# Nanobody variants against a metal-binding protein

Target, a metal-binding protein: MHKEELIALHQFMFTIKENLESENPNLSFEHYNSLKINPNQVHKSKMEHKHAIFVLGEEIAEAMKDVEPSASKRIAARMSELARRTEKEIDEMPDEKY

Starting nanobody, numbered sequentially rather than by an antibody scheme: QVQLVESGGGLVQAGGSLRLSCAASGRTDSIKVMGWFRQAPGKEREIVGAIIVWFGFAYYADSVRGRVTISRDYAQNTVYLQMNSLKPEDTAVYYCAAVVKLSGNNNFSPDSFQYWGQGTQVTVSS

In silico complex, binder last:
């Protein structure tokens, strides 16, 4: 998936985050917020956006547990593992140039 | 190419319920987001709700939150919009839409969606 496509997917995910927060301000997106990334930061790397998408996906899935608790738990675990793999890939990448 | 066909619209009394269906055909494996929009006379087309296909996460507009649910039938490539507690303000043509190409403005605005159904009329009488 190209960087532009990941940024677009990140935007959709971010809009869902805001939608959930407006409904329930007690929701915590602590891990995603700690990354200090949002979809508008087009200068951030493809892998940083990909990692952020999976971190956000885990926390969105957790926020939706009241609707489908068992599906939410499985999705959150899958997103958490994908986030871990993506973070490892970022740590192992050489510095990129234009 | 993707083809989208809505069904399930009609006339319903205020407080009633309807379930709209959107059957997708063609290159349905390319669909990234499925959404429901509506357009009342003299108004702009607005989002009702959408689902990110890969994750199953749904977005709902504030005006309908708590009254609508989006669900999917993977076997038939069909997305449903269950609408409950309908109000006269919900009267509109309802459109199914799909995102295949992820690019541009991705905030569930109509501009993000490349494929559209023909629409189904929902009329809620007082």

Every structure and binding outcome here was predicted by computation, not measured.

## Phe55 to Leu, Tyr59 to Ser, Asn106 to Ala

In the starting nanobody, the first reference, CDR2's Phe55 lay against target Leu9, Met13, Ile53, Phe54 and Met79. Tyr59 touched target Thr15 and Asn19, and CDR3's Asn106 hydrogen-bonded to target Gln11. With these mutations, the binder was predicted to fall far short of the reference. No reliable pose emerged, and no single mutation could be blamed.

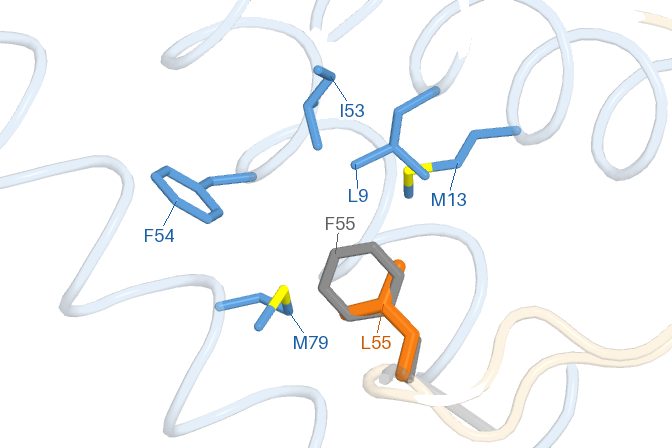
Phe55 to Leu beside target Leu9, Met13, Ile53, Phe54 and Met79, with the old side chain gray, the new one orange and target residues blue. Each close-up shows one of several predicted models, with close polar atoms joined by dashes; the text counts only contacts that most of the models share.

## Ile52 to Tyr, Asn106 to Ile, Phe108 to His

Binder Ile52 (CDR2), Asn106 and Phe108 (CDR3) all contacted target Phe12, with Ile52 and Phe108 also meeting Ile16. The variant's predicted affinity was far below the reference's. Its placement was uncertain, possibly because a bulky tyrosine and a more polar histidine disturbed this hydrophobic patch.

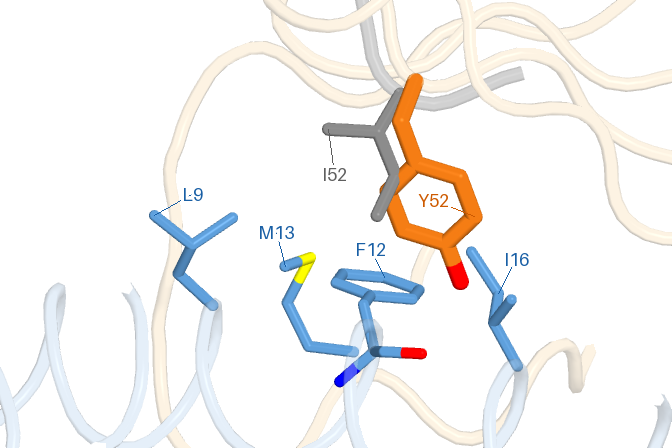
Ile52 to Tyr, overlaid on the reference pose, near target Leu9, Phe12, Met13 and Ile16.

## Phe55 to Asn, Phe57 to Leu, Phe108 to Leu

Beside binder Phe55, Phe57 sat among target Met13, Gly57, Ile60, Ala61, Met64 and Ile75, while Phe108 covered target Phe12, Thr15 and Ile16. By the model's reckoning, this variant was a much weaker binder than the reference. It had no dependable pose. Placing a polar amide among hydrophobic residues was one plausible cost.

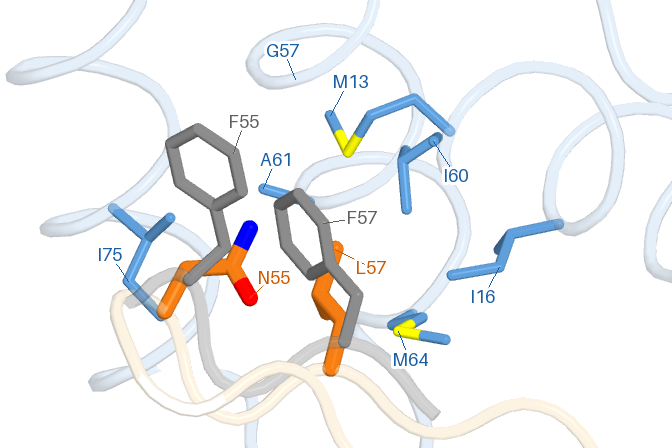
Phe57 to Leu and Phe55 to Asn, overlaid on the reference pose, near target Met13, Ile60, Met64 and Ile75.

## Leu102 to Ile

Leu102, in CDR3, rested against target Glu5, Ala8 and Phe12. With isoleucine in place, the binder was predicted to underperform the reference. Only the Ala8 contact survived. The two side chains are equally large, but isoleucine branches nearer the backbone, so shape probably mattered here.

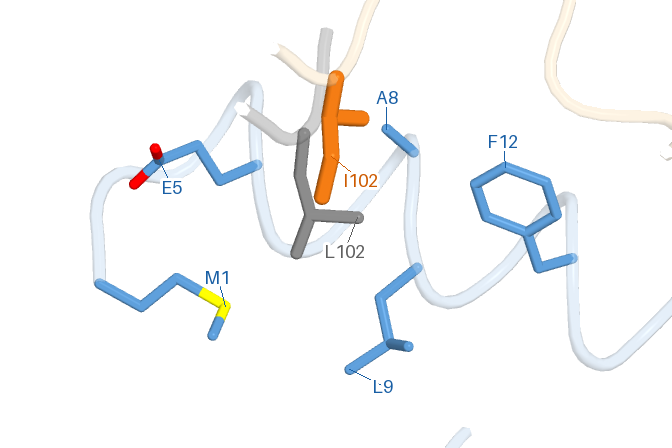
Leu102 to Ile beside target Glu5, Ala8 and Phe12.

## Tyr59 to Leu, Asn106 to Ile, Phe108 to Val

Binder Tyr59, Asn106 and Phe108 lined the target helix from Ala8 to Asn19. Computed affinity fell far below that of the reference. Leu59 moved onto target Phe12 and Ile16, Ile106 kept Phe12 but lost the Gln11 hydrogen bond, and Val108 made no stable contact. Binder Tyr60's backbone bond to target Asn19 also vanished. Valine seemed too short to replace the ring, though it was not tested alone.

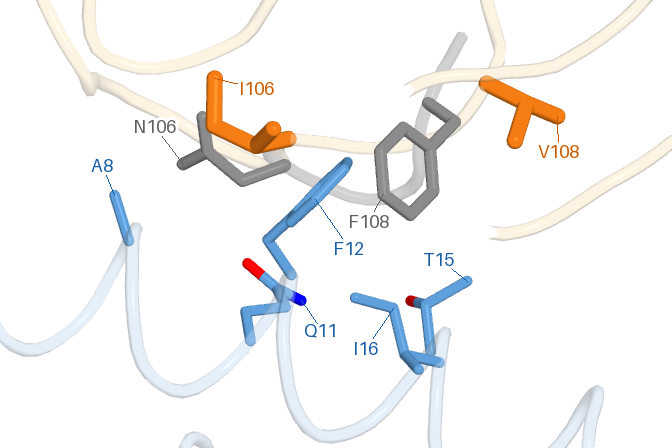
Asn106 to Ile and Phe108 to Val beside target Ala8, Gln11, Phe12, Thr15 and Ile16.

## Phe55 to Val, Phe57 to Thr, Ser112 to Asn

The two CDR2 rings flanked target Met13, whereas CDR3's Ser112 only grazed target Phe12. The model rated this variant a far weaker binder than the reference. It could not be placed with confidence, perhaps because valine and threonine left too much hydrophobic surface uncovered.

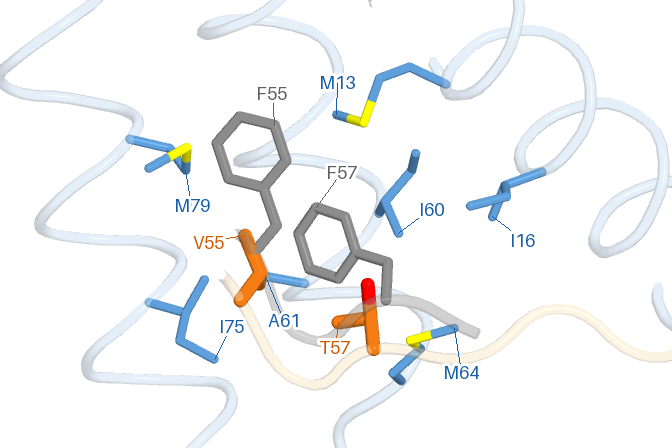
Phe55 to Val and Phe57 to Thr, overlaid on the reference pose, near target Met13, Ile60, Ile75 and Met79.

## Leu102 to His, Asn106 to Ile, Phe108 to Ala

These CDR3 residues surrounded target Phe12, and Asn106 also bonded to target Gln11. With the mutations in place, the binder was expected to trail the reference badly. No trustworthy pose was found. Stripping the hydrophobic cover from Phe12 was a likely contributor.

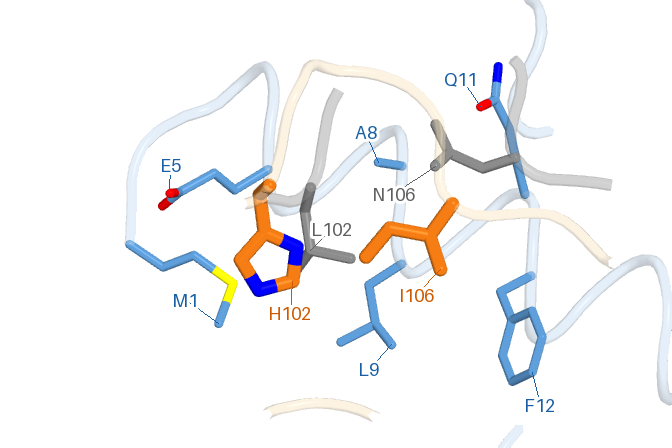
Asn106 to Ile and Leu102 to His near target Glu5, Ala8, Gln11 and Phe12.

## Val33 to Ile, Phe57 to Ile, Gly104 to Pro

CDR1's Val33 touched target Phe12, binder Phe57 spanned the patch from target Met13 to Ile75, and CDR3's Gly104 brushed target Gln11. Predicted affinity was higher than the reference's, and this variant became the new reference.

Ile33 kept Phe12, Ile57 held target Met13, Gly57 and Ile75, and Pro104 reached target Glu4. Hydrogen bonds formed from the binder's Trp54 backbone to target Arg78, its Asp62 to Asn19, and its Asn105 backbone to Gln11, while Tyr60's bond was lost. A more compact residue at 57 may have let the binder reseat, and proline may have stiffened CDR3, but their effects could not be separated.

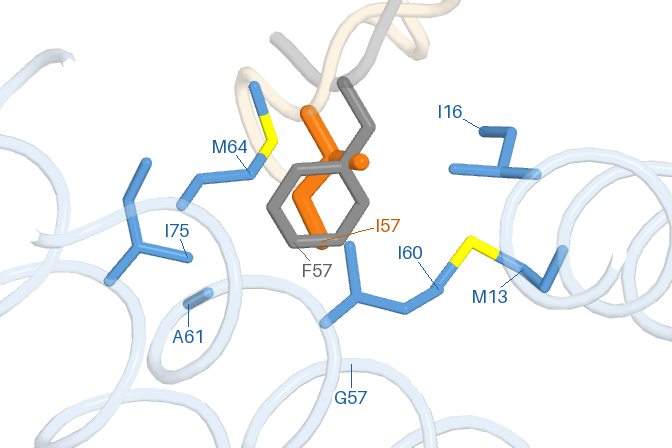
Phe57 to Ile among target Met13, Gly57, Ile60, Ala61, Met64 and Ile75.

## Lys32 to Met, Leu102 to Asn, Ser112 to Tyr

Binder Leu102 contacted target Met1, Glu5 and Phe12, while Lys32 (CDR1) and Ser112 skimmed Met1 and Phe12 respectively. In the model, this variant bound more weakly than the reference. Met32 gained target Leu9 and Tyr112 settled against Phe12, but Asn102 only brushed Glu5, and hydrogen bonds to target Arg78 and Asn19 disappeared. The added packing apparently did not make up for these losses.

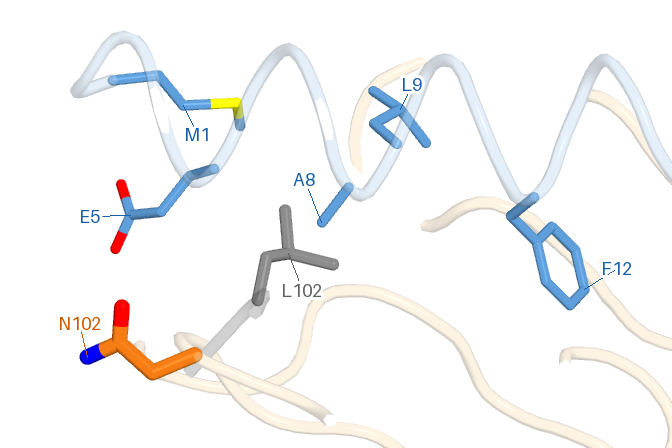
Leu102 to Asn beside target Met1, Glu5 and Phe12.

## Phe55 to Leu

Binder Phe55 still lay against target Leu9, Met13, Ile53, Phe54 and Met79. With leucine there, the binder was predicted to outbind the reference, and the mutation was carried forward.

Leu55 kept all these partners except Leu9, and neighboring Trp54 gained target Leu6 and Lys50. The smaller side chain probably preserved the hydrophobic fit while letting the tryptophan settle. The same mutation had fared poorly in the first variant, which suggested that its companions or the earlier background had been responsible.

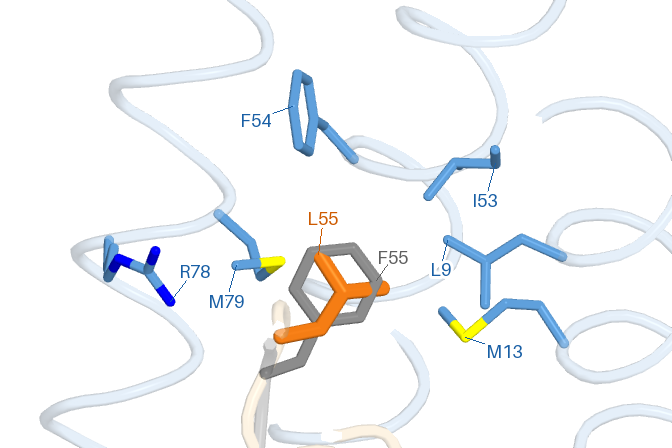
Phe55 to Leu among target Leu9, Met13, Ile53, Phe54 and Met79.

## Leu55 to Phe, Asn105 to Gly, Asn107 to His

Binder Leu55 met target Met13, Ile53, Phe54 and Met79. In CDR3, Asn105's backbone bonded to target Gln11 and Asn107 grazed Phe12. The variant's modelled affinity was lower than the reference's. Gly105 kept the bond, and His107 lay against Gln11 and Phe12. Phe55 regained target Leu9, but Trp54 lost Leu6 and Lys50, supporting the idea that a ring at 55 hindered its neighbor.

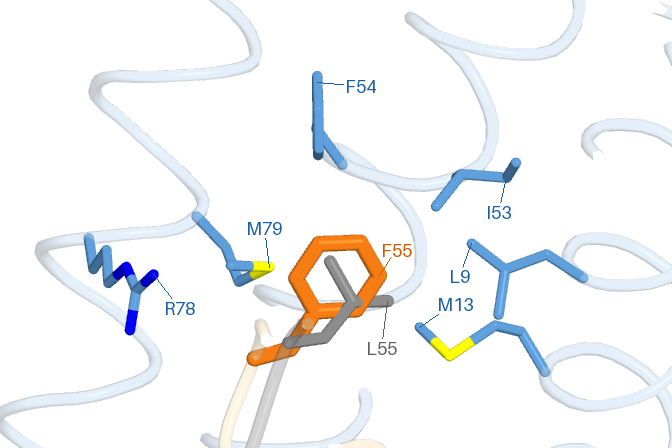
Leu55 to Phe among target Leu9, Met13, Ile53, Phe54 and Met79.

## Ile57 to Ser

Binder Ile57 nestled against target Met13, Gly57, Ile60 and Ile75. By the model's reckoning, the serine variant was a far weaker binder than the reference. Ser57 only skimmed target Ile16, Ile60 and Met64, and binder Trp54 shifted from target Met1 and Leu6 toward Met13 and Met79. A small polar side chain apparently could not anchor CDR2 in this hydrophobic site.

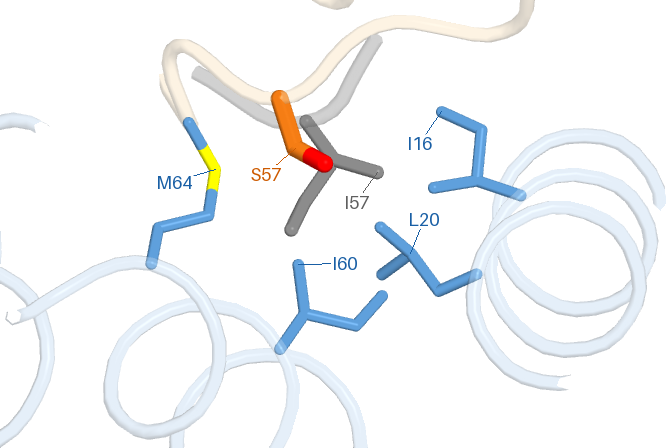
Ile57 to Ser, with the reference overlaid on the new pose, near target Ile16, Leu20, Ile60 and Met64.

## Tyr59 to Asn, Leu102 to Ala, Asn107 to Phe

Binder Tyr59 touched target Ile16 and Asn19, Leu102 touched Glu5 and Phe12, and Asn107 lay at the edge of Phe12. With these mutations, the binder was predicted to underperform the reference by a wide margin. Asn59 hydrogen-bonded to Asn19 and Phe107 reached target Ala8 and Phe12, but Ala102 lost Phe12. Binder Trp54, Leu55 and Ile57 each shed contact too, suggesting that the hydrophobic core had been displaced.

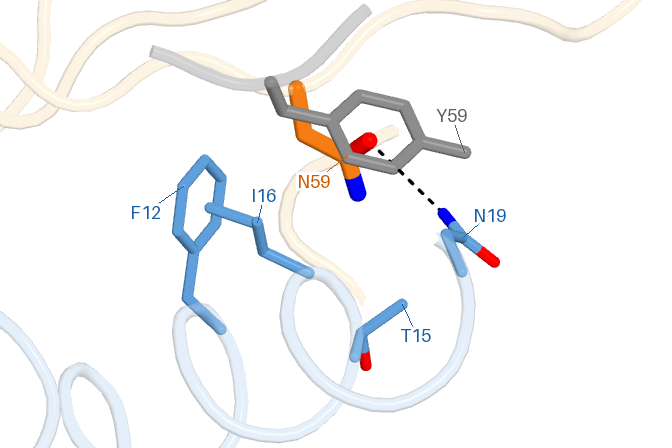
Tyr59 to Asn beside target Phe12, Thr15, Ile16 and Asn19.

## Gly56 to Glu, Leu102 to Lys, Ser103 to Arg

CDR2's Gly56 brushed target Ile75, and CDR3's Ser103 brushed Ala8 and Gln11, next to Leu102 on target Glu5 and Phe12. Expected affinity was much lower than the reference's. No convincing pose resulted. Despite the nearby acidic Glu5, long charged side chains probably suited this largely hydrophobic surface poorly.

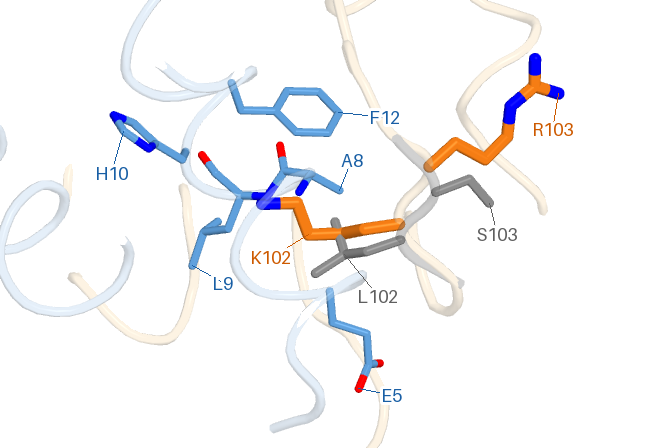
Leu102 to Lys and Ser103 to Arg, overlaid on the reference pose, near target Glu5, Ala8, Leu9 and Phe12.

## Gly56 to Leu, Pro104 to Gly, Ser112 to Asn

These binder residues made only light contact: Gly56 with target Ile75, Pro104 with Glu4, Ala8 and Gln11, and Ser112 with Phe12. The model judged this variant a weaker binder than the reference. The replacements also sat at the fringe, while binder Ile57 lost target Met13 and Asp62 lost its bond to Asn19. Removing one glycine and introducing another may have changed the loops' shapes.

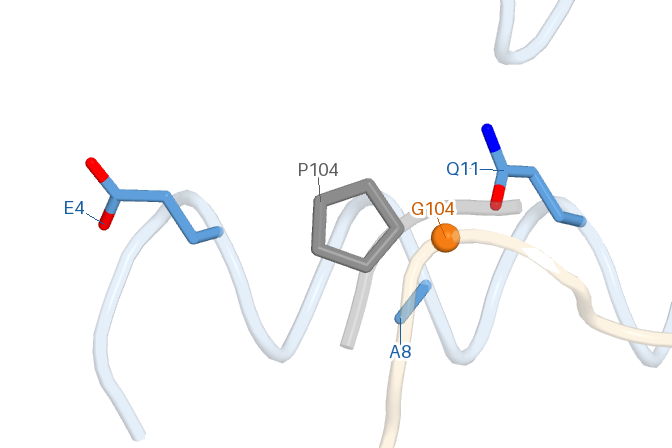
Pro104 to Gly near target Glu4, Ala8 and Gln11.

## Ala58 to Thr, Asn105 to Gly, Ser109 to Ala

CDR2's Ala58 grazed target Ile16 and Met64, binder Asn105 bonded through its backbone to target Gln11, and CDR3's Ser109 had no lasting contact. With these mutations, the binder was predicted to outperform the reference, which it replaced.

The new residues behaved much like the old ones, with Gly105 keeping the backbone bond. Binder Pro104 closed onto target Glu4, while Leu55 lost Ile53 and Asn106 lost a backbone bond to Gln11. The contacts did not explain the gain.

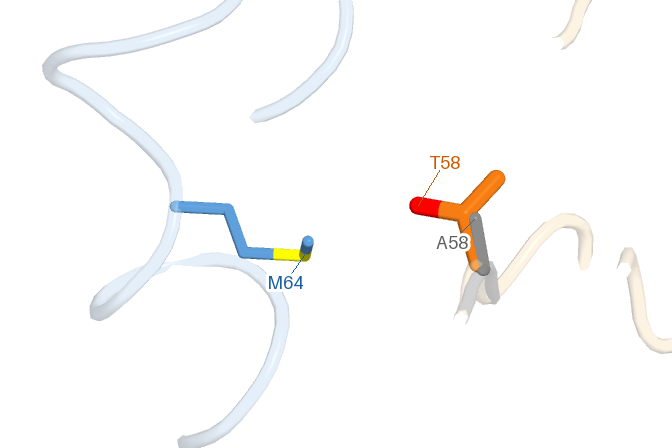
Ala58 to Thr near target Met64.

## Tyr59 to Asn

Binder Tyr59 leaned on target Ile16 and Asn19. The variant's predicted affinity was about the same as the reference's, and tyrosine was retained. Asn59 kept Ile16 and hydrogen-bonded to Asn19, but framework residues Asp62 and Arg65 lost their own bonds to that target residue. The exchange seemed to cancel out.

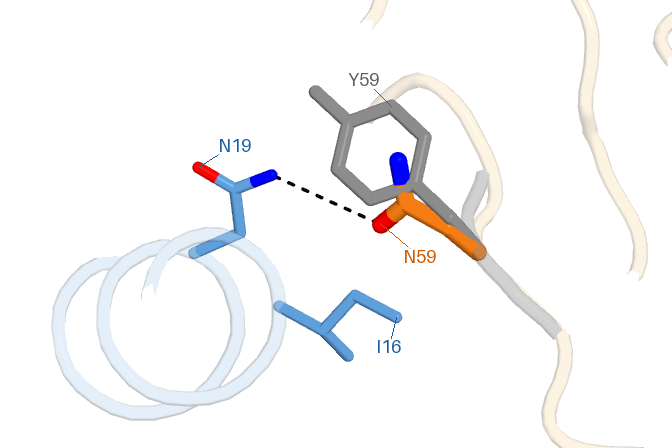
Tyr59 to Asn beside target Ile16 and Asn19.

## Ile57 to Ser, Asn106 to Thr, Ser112 to Val

Binder Ile57 occupied the site around target Met13 and Ile60, while Asn106 and Ser112 now only skirted target Phe12. As modelled, this variant was a much weaker binder than the reference. Its pose was unresolved. Ser57 had been very costly alone and was the likeliest cause.

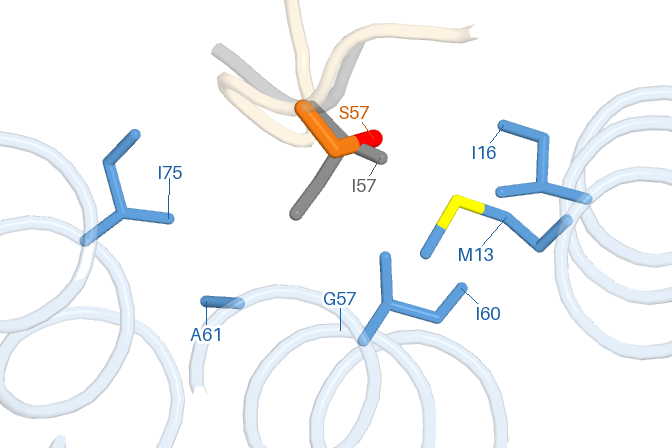
Ile57 to Ser, overlaid on the reference pose, near target Met13, Gly57, Ile60 and Ile75.

## Leu55 to Asp, Pro104 to Ile, Phe108 to Leu

Binder Leu55 contacted target Met13, Phe54 and Met79, Pro104 met Glu4, and Phe108 covered Phe12, Thr15 and Ile16. With these mutations, the binder was predicted to lag far behind the reference. No credible pose emerged. Burying aspartate's charge in a hydrophobic site was probably costly, though the other mutations may have contributed.

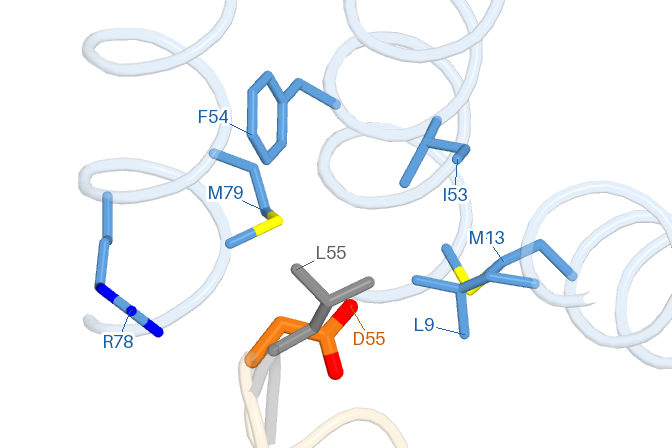
Leu55 to Asp, overlaid on the reference pose, near target Met13, Ile53, Phe54 and Met79.

## The final design and what the target favored

The best design carried Val33 to Ile, Phe55 to Leu, Phe57 to Ile, Ala58 to Thr, Gly104 to Pro, Asn105 to Gly and Ser109 to Ala. It was predicted to bind far better than the starting nanobody, with a confidently modelled interface.

Final sequence: QVQLVESGGGLVQAGGSLRLSCAASGRTDSIKIMGWFRQAPGKEREIVGAIIVWLGITYYADSVRGRVTISRDYAQNTVYLQMNSLKPEDTAVYYCAAVVKLSPGNNFAPDSFQYWGQGTQVTVSS

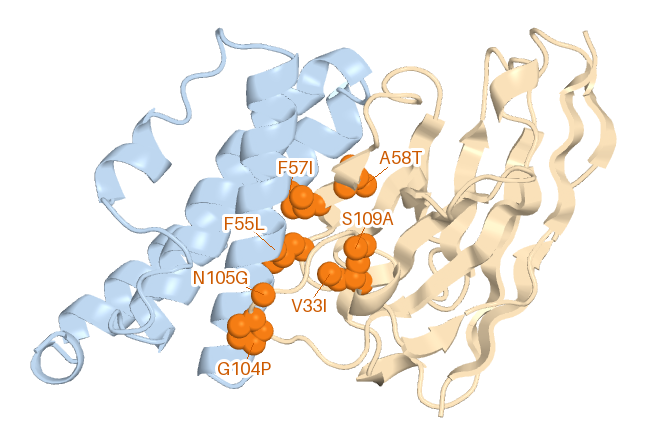
The final complex, with the target pale blue, the binder pale orange and side chains that differ from the start as orange spheres.

The predictions favored a hydrophobic CDR2 fitted against the target's helices. Binder Ile52 and Trp54 covered target Leu9, with the tryptophan extending to Leu6, Lys50 and Phe54 and its backbone bonding to Arg78. Medium-sized aliphatic side chains suited the sites around target Met13: leucine at binder position 55 and isoleucine at 57.

Target Phe12 was best covered by binder Ile33, Leu102 and Phe108. Even isoleucine fell short at 102, and every variant that replaced Phe108 fared far worse, though always with other mutations. At the rim, the favored design kept Pro104 against target Glu4, a backbone bond from position 105 to Gln11, and hydrogen bonds from Asp62 and Arg65 to Asn19. Binder position 59 accepted tyrosine or asparagine.

The predictions argued against small, polar or charged residues at binder positions 55, 57 and 102, and against adding peripheral contacts at the expense of the hydrophobic core.